# A minibinder against the UPF0102 protein DRI98_07535

The target is DRI98_07535, a UPF0102 family protein from Bacteroidota, and the sequence used may be one domain of it. Its site consists mainly of a helix and a neighbouring β-strand. All structures and binding effects described here are computed, not measured.

Target sequence: MNHCDIGRNAEQLAVGFLRARGYHIWRTNWRWGKKELDIVATFGGLLIVVEVKSMVGNRVNHPSEVVDQRKQRHIVRAAEGFIRVFNSHRPTRFDVIAVIYHAGRIEIEHIENAFRPEVE

Starting binder, 74 residues: MDEVIIKINLGKRLSEKDLKRAAKIARALYEELQKNVPPGTEVISKMPKEEGEKLAKYLSASGIDAEIEEAEEQ

Here is the predicted structure of the unmutated complex.
């Protein structure tokens, strides 16, 4: 399985995992111009924007450490676009789902409230 | 906060008859995971104890092999 297949596989696993936890999936792979969002869902009155990260190996760095501030800003800006297009009034939460591939095993970690928009 | 590790084994393929009996949530999860996980692969996730036990119960009631283990401390 190459990197492109792993990434696509990880997003589909994340969707299934979210559904099992009671999330309602609104969109996957939403694109609007240069803006992209992996998963947009609803849960408990919230709009949940989920960034999916995948990795291969037996050693795991904590996945939240790999969504740097620049990526966070891109995700927040894309979510603002989504909110405008769909006229959402829900409070927004930003999550990360890490999918870690091992030999014969897949680990899925869901990090709720992984980051917040910067406050100016 | 008490956390558990849920272990889901996708080595057993459910028949269409068994899938029709499964709860909607368990069936949708199984179908999605089966499409994306190689046979014989174990899927694990750490989550709050109450959620993990609930999920394992739904999966097991639907015929999907799911187990709970105590999570190791950090």
């Amino acid at each position: 399985m190459n990197h492109c297949d792993i990434g696509r596989n990880a997003e589909q696993l994340a969707v299934g995992f979210l559904r099992a936890r009671g999330y309602h999936i609104w969109r996957t792979n939403w694109r609007w111009g240069k803006k992209e969002l992996d998963i947009v869902a609803t849960f408990g009155g919230l709009l949940i924007v989920v960034e999916v990260k995948s990795m291969v190996g037996n050693r795991v760095n904590h996945p939240s450490e790999v969504v740097d501030q620049r990526k966070q800003r891109h995700i927040v800006r894309a979510a603002e676009g989504f909110i405008r297009v769909f006229n959402s009034h829900r409070p927004t939460r930003f999550d990360v789902i890490a999918v870690i591939y091992h030999a014969g095993r897949i680990e899925i970690e869901h990090i709720e409230n992984a980051f917040r928009p910067e406050v100016e | 906060m008490d956390e558990v590790i849920i272990k889901i084994n996708l080595g057993k393929r459910l028949s269409e008859k068994d899938l029709k009996r499964a709860a909607k949530i368990a069936r949708a999860l199984y179908e999605e995971l089966q499409k994306n996980v190689p046979p014989g692969t174990e899927v694990i996730s750490k989550m709050p104890k109450e959620e993990g036990e609930k999920l394992a119960k739904y999966l097991s009631a639907s015929g999907i092999d799911a187990e709970i283990e105590e999570a190791e401390e950090q």

The binder presents its second and third helices to the target helix and lays its second strand alongside the target strand. Mutations are always in the binder, and target residues are identified as such. Each candidate is made from, and compared with, the baseline, meaning the best design so far.

## The paired strands

The E42L candidate is predicted to bind far less tightly than the baseline. E42, in the binder's second strand, hydrogen-bonds backbone to backbone with target G104 and I106, whereas the leucine variant cannot be placed on the target with confidence. Leucine has the same backbone groups, so the contacts do not explain the loss.

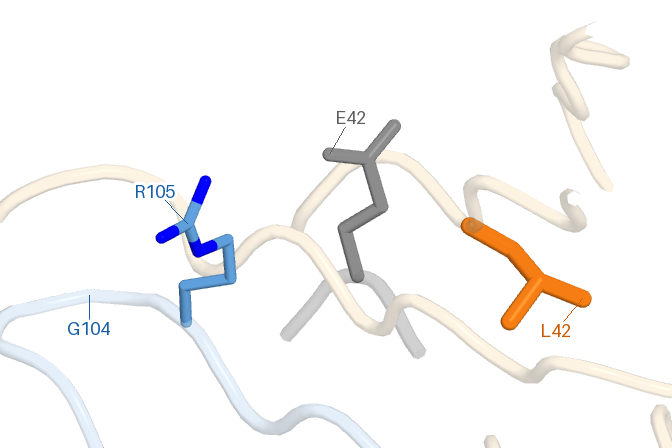
E42L near target G104 and R105, with the old side chain gray, the new one orange and target residues blue. Only one of the repeated predictions is pictured each time, with dashes for its possible hydrogen bonds; the discussion ignores those that don't recur across predictions.

Under T41L, E42T and I44Y together, predicted affinity drops sharply. In the baseline, loop residue T41 rests on target R105 and I106, while I44 lies against target R105 and E107 and continues the backbone pairing beyond E42. Again no reliable complex emerges, and no single mutation can be blamed.

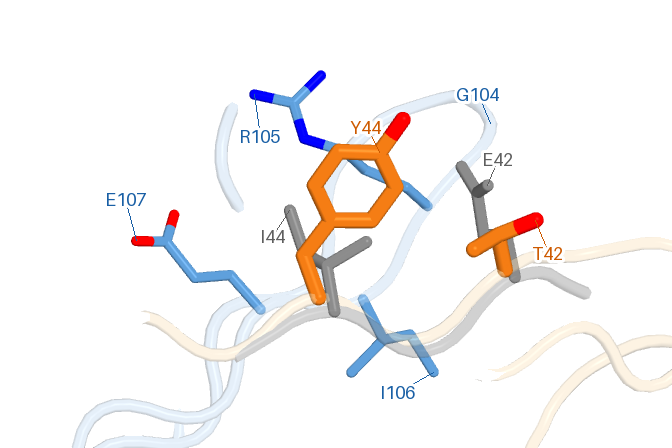
I44Y and E42T with target G104, R105, I106 and E107.

With E42Q and I44Q, predicted affinity improves. Both glutamines keep the backbone bonds, to target G104 and I106 from position 42 and to target I106 and I108 from position 44. Q44 still lies against target R105 but leaves E107. Neutral polar side chains may suit this charged face of the strand, though their separate effects are unknown. Both enter the baseline.

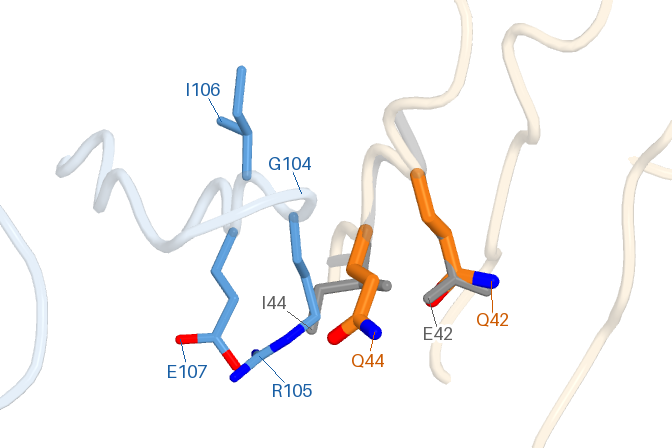
I44Q and E42Q with target G104, R105, I106 and E107.

## The face of the target helix

The next candidate carries L33S and E51Q, and a large impairment of binding is predicted. In the second helix, L33 only grazes target L13 and F17, and serine makes no lasting contact. In the third, the salt bridge from E51 to target R21 becomes a hydrogen bond. The lost charge pair could be responsible, as could the removal of a leucine that may support the binder's core.

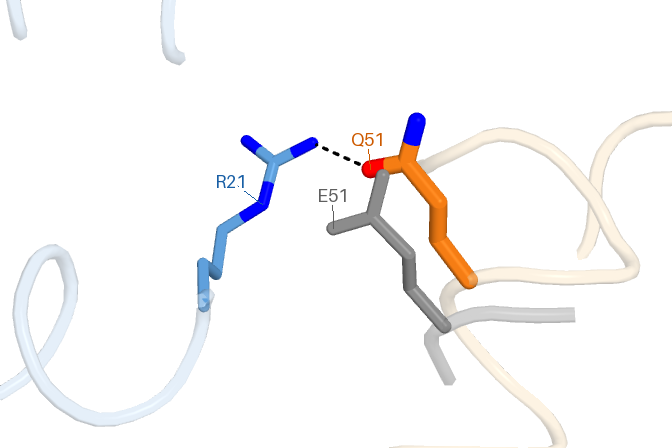
E51Q beside target R21.

The E32I variant is predicted to bind more tightly than the baseline. Glutamate at this second-helix position touches target G16, and isoleucine reaches target L13 as well. A hydrocarbon side chain is plausibly the better neighbour for that leucine. The mutation is kept, although L29 loses contact with target A20 and N36 loses its hydrogen bond to target Q12.

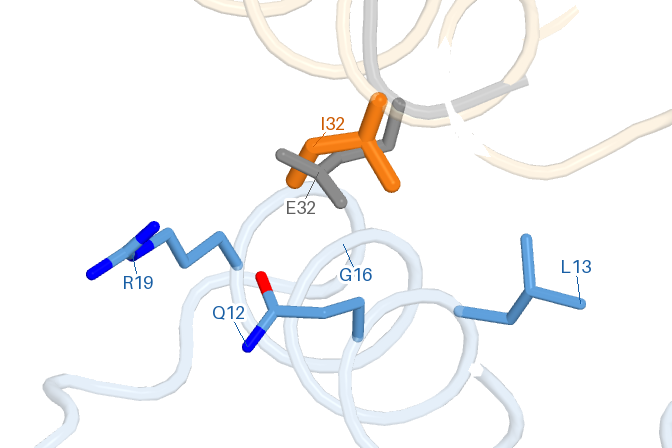
E32I with target Q12, L13, G16 and R19.

Under I25G, modelled affinity goes up. I25, earlier in the same helix, sits against target A20, which glycine hardly reaches. However, L29 regains A20 and V43 settles against target I108, while I32 leaves target G16. Removing bulk may let the binder seat itself differently, outweighing glycine's usual cost in a helix. G25 joins the baseline.

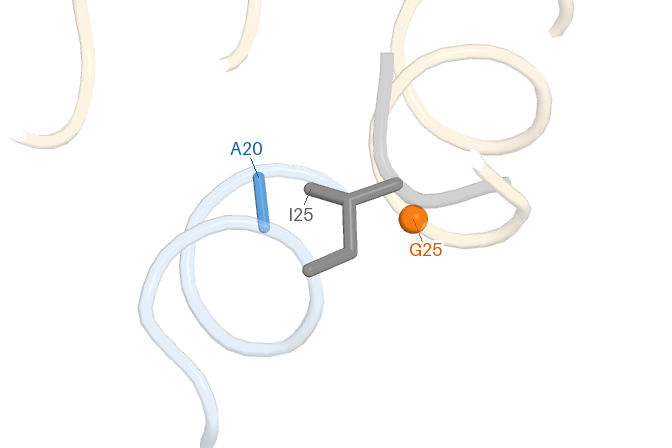
I25G beside target A20.

With E51F, predicted affinity worsens. Phenylalanine lies against target R21 but cannot form the salt bridge, and both L29 and L55 come away from target A20. The mutation also removes a like-charge approach to target E112, which suggests that pairing with the arginine is worth more than avoiding that repulsion.

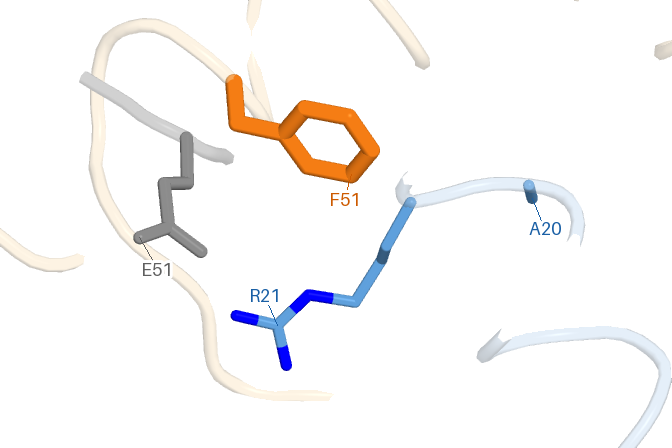
E51F with target A20 and R21.

Combining N36Y, Q42W and M47I is expected to impair binding. Tyrosine, in the second helix, keeps the backbone bond to target N9 and adds contact with target L13, but loses the other hydrogen bond that N36 makes to N9. W42 preserves the strand pairing. At position 47 in the strand, methionine lies on target F17, whereas isoleucine only brushes it and target R21. Either loss could contribute.

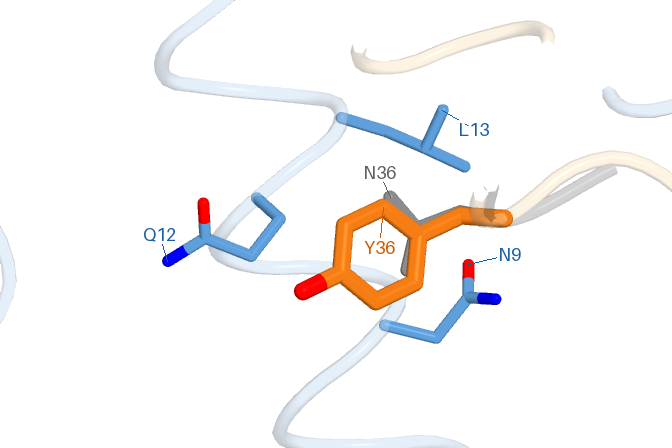
N36Y with target N9, Q12 and L13.

The candidate with L33N, T41D and Y58F is predicted to bind much less tightly than the baseline. No dependable binding arrangement is found. Beforehand, L33 and third-helix Y58 lightly touch target L13 and A20 respectively, while T41 fits against target G104, R105 and I106. A charge beside I106 or a polar replacement for L33 could be costly, but the effects cannot be separated.

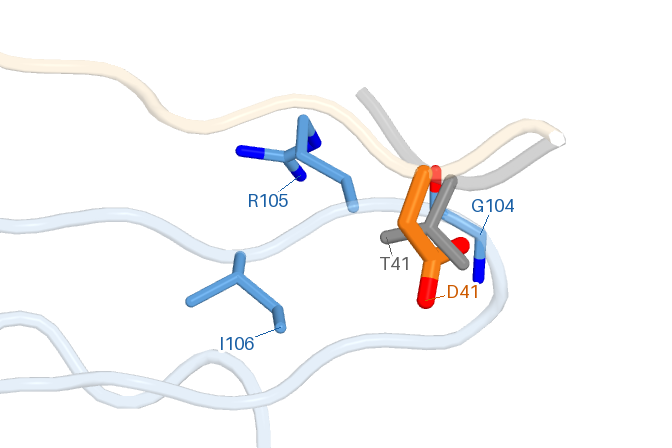
T41D laid onto the earlier design's pose, with target G104, R105 and I106.

## Around target F17

Under L29F, M47L and E51D, predicted affinity rises. L29, in the second helix, covers target G16 and A20, and phenylalanine extends that coverage to target F17. Small residues such as glycine and alanine leave room on a helix surface for a ring, which may explain the gain. L47 retains the contact with F17 and D51 the salt bridge to target R21, so the credit cannot be assigned to one mutation. All three are carried forward.

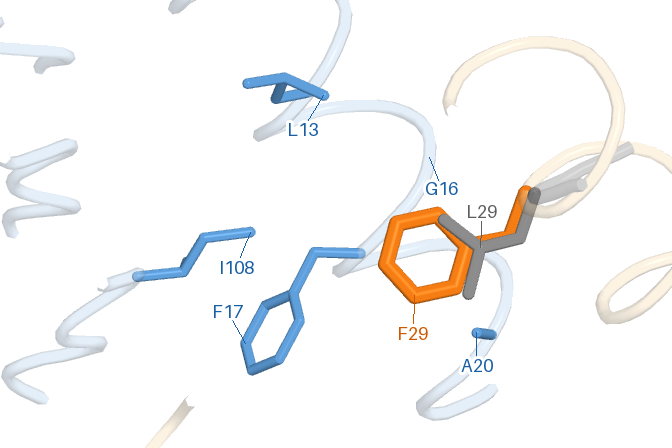
L29F with target L13, G16, F17, A20 and I108.

With L47I, computed affinity worsens. Leucine rests on target F17, but isoleucine only skims F17 and target R21, and L55 loses its own contact with R21. Methionine and leucine both reach the ring, so isoleucine's branch next to the backbone probably gives it the wrong shape here.

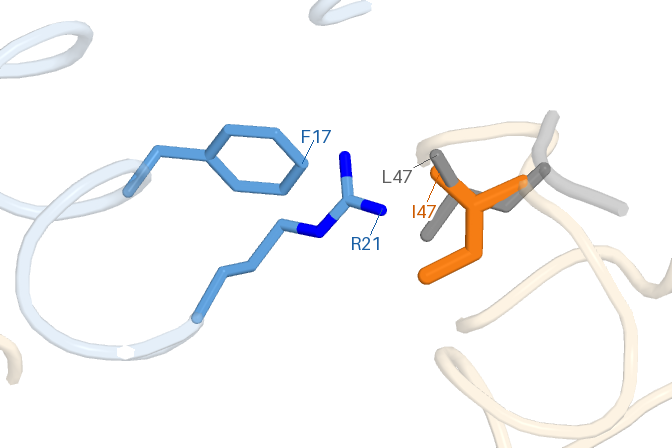
L47I with target F17 and R21.

## The rim and core of the interface

The binder next takes S62V, and the predicted result is a severe impairment. Neither serine nor valine at this third-helix position has a stable contact with the target, and the only contact lost is between L55 and target R21. That hardly explains so large an effect. Valine may disturb the helix or its packing within the binder.

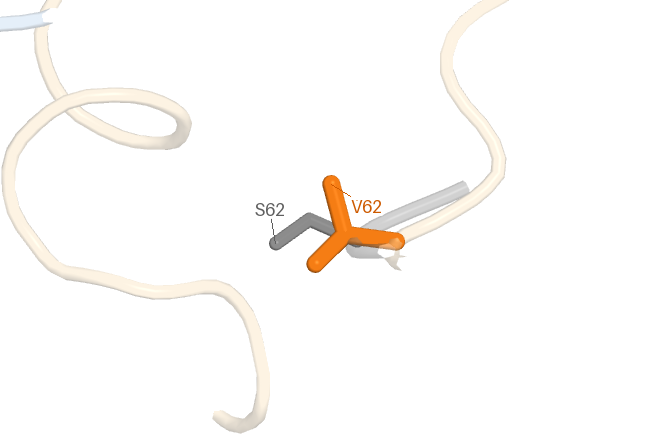
S62V, with no target residue close enough to be drawn.

The V43I variant is predicted to bind about as tightly as the baseline. Valine in the paired strand contacts target I108, and the extra methyl group reaches target I106 too, while N36 no longer rests against target N9. The hydrophobic patch appears to accept either residue, and V43 stays.

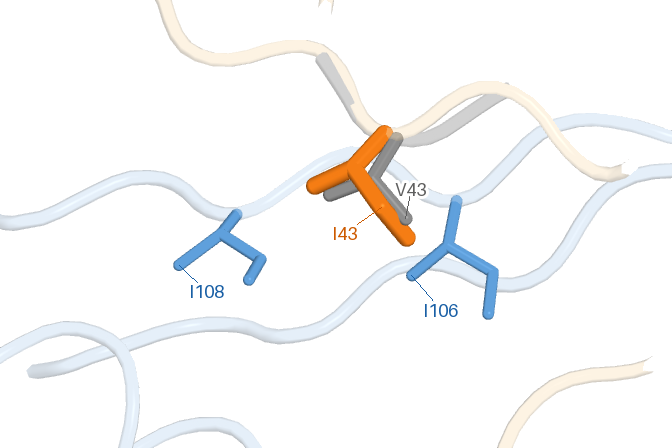
V43I with target I106 and I108.

Under L14K and E73N, modelled affinity goes down. Both positions lie in loops and have no sustained target contact before or after. N36 gains contact with target L13, which does not account for a decline, so the cause may lie within the binder.

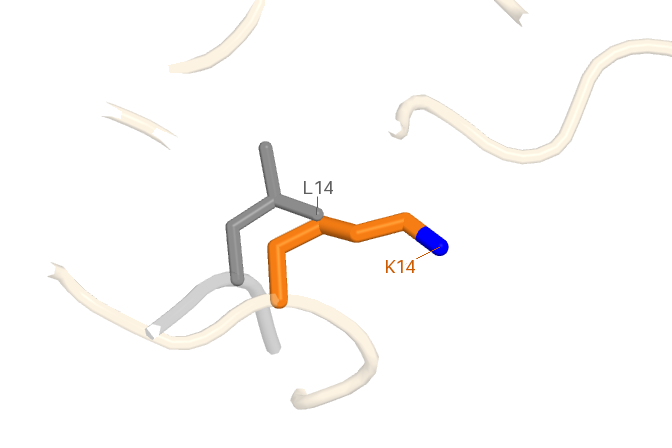
L14K, with no target residue close enough to be drawn.

With G25I, A28K and F29L, all in the second helix, predicted affinity worsens greatly. I25 returns to target A20, while L29 keeps target G16 and F17 but gives up A20. A28 nestles against target R19, a contact that lysine loses, perhaps through size or like charge. N36 also loses a hydrogen bond to target N9, and L47 leaves F17. The pattern suggests a shifted binder, without singling out a cause.

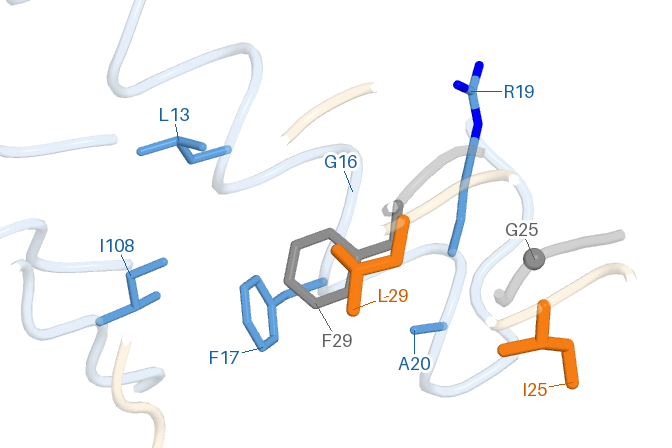
F29L and G25I with target L13, G16, F17, R19, A20 and I108.

The Y58K mutation is expected to have no net effect on binding. Tyrosine lies against target A20, and lysine instead hydrogen-bonds to that residue's backbone. Meanwhile N36 loosens from target N9 and L55 from target R21. The gain and losses may cancel, and the baseline keeps Y58.

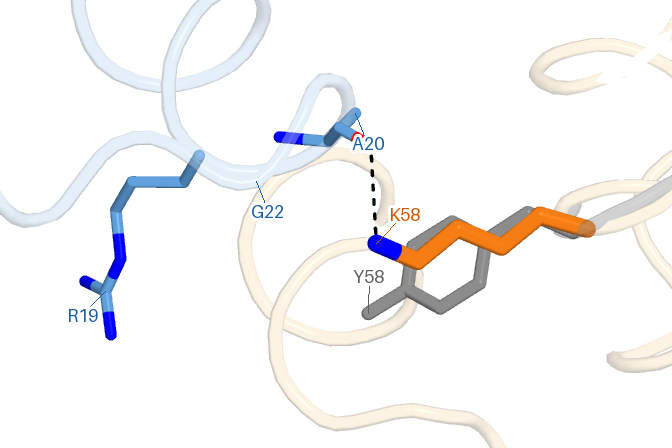
Y58K with target R19, A20 and G22.

The candidate with I32Y, Q44R and D51E is predicted to bind far less tightly than the baseline. Y32 contacts target Q12 and L13 as isoleucine does, and E51 keeps the salt bridge to target R21. R44 maintains the strand pairing but puts a positive charge beside target R105. That repulsion is a plausible cause, although F29 also leaves target A20 and N36 loosens from target N9.

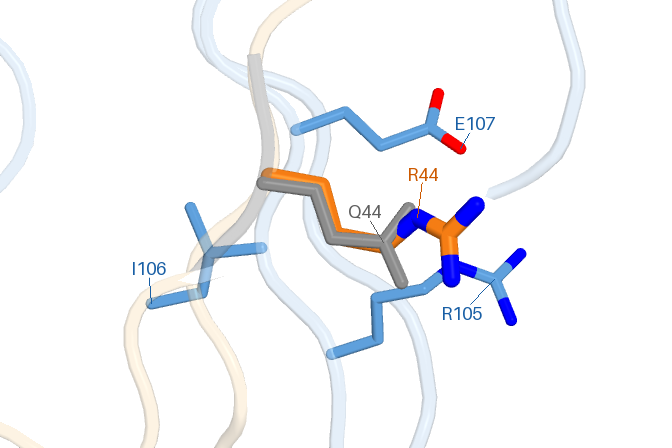
Q44R with target R105, I106 and E107.

Under E73N alone, predicted affinity holds steady. Neither residue at this position near the C-terminus engages the target, and the mutation is not adopted. Its neutrality points to L14K as the likely source of the earlier pair's decline, perhaps because L14 supports the binder's fold.

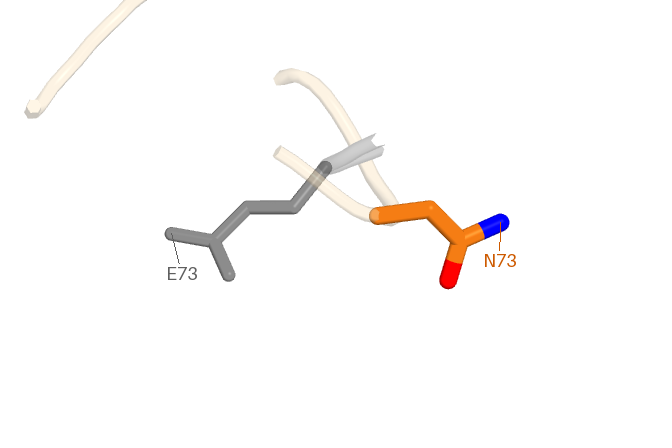
E73N, with no target residue close enough to be drawn.

## What the target wants from a binder

The best design carries I25G, L29F, E32I, E42Q, I44Q, M47L and E51D. It is predicted to bind far more tightly than the starting binder, and its interface is modelled with confidence.

Final binder: MDEVIIKINLGKRLSEKDLKRAAKGARAFYEILQKNVPPGTQVQSKLPKEDGEKLAKYLSASGIDAEIEEAEEQ

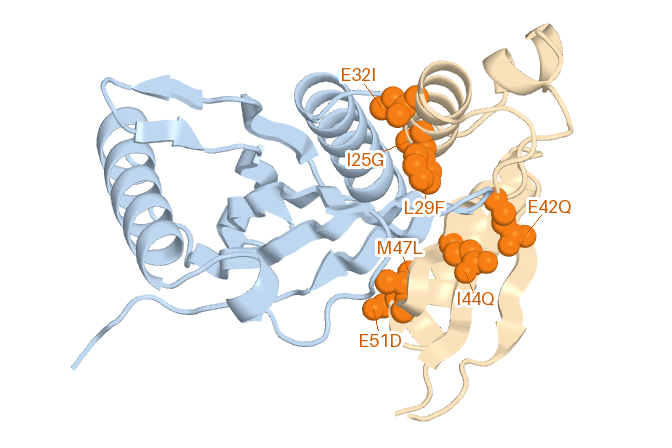
The final complex, with the target pale blue, the binder pale orange and side chains that differ from the start as orange spheres.

Along the target strand, the predictions favor backbone pairing from binder positions 42, 44 and 45 to target G104, I106 and I108, with glutamine at 42 and 44. T41 and V37 cover target I106, and valine or isoleucine at 43 meets target I108.

Along the target helix, they favor well-fitted hydrophobic side chains: isoleucine at 32 against target L13, phenylalanine at 29 across target G16, F17 and A20, and leucine at 47 on F17. The neighbouring positions do best small, with glycine at 25 and alanine at 28. Polar contacts flank this patch, with N36 hydrogen-bonding to target N9 and Q12, and an acid at 51 pairing with target R21. Position 58 accepts tyrosine or lysine.

The single mutations predicted to hurt are leucine at 42, isoleucine at 47, phenylalanine at 51 and valine at 62. Positive charge facing target R19 or R105, polar residues at 33, and replacements for T41 or L14 also warrant caution, though that evidence comes only from combined mutations. Even a position that never touches the target can matter to predicted binding.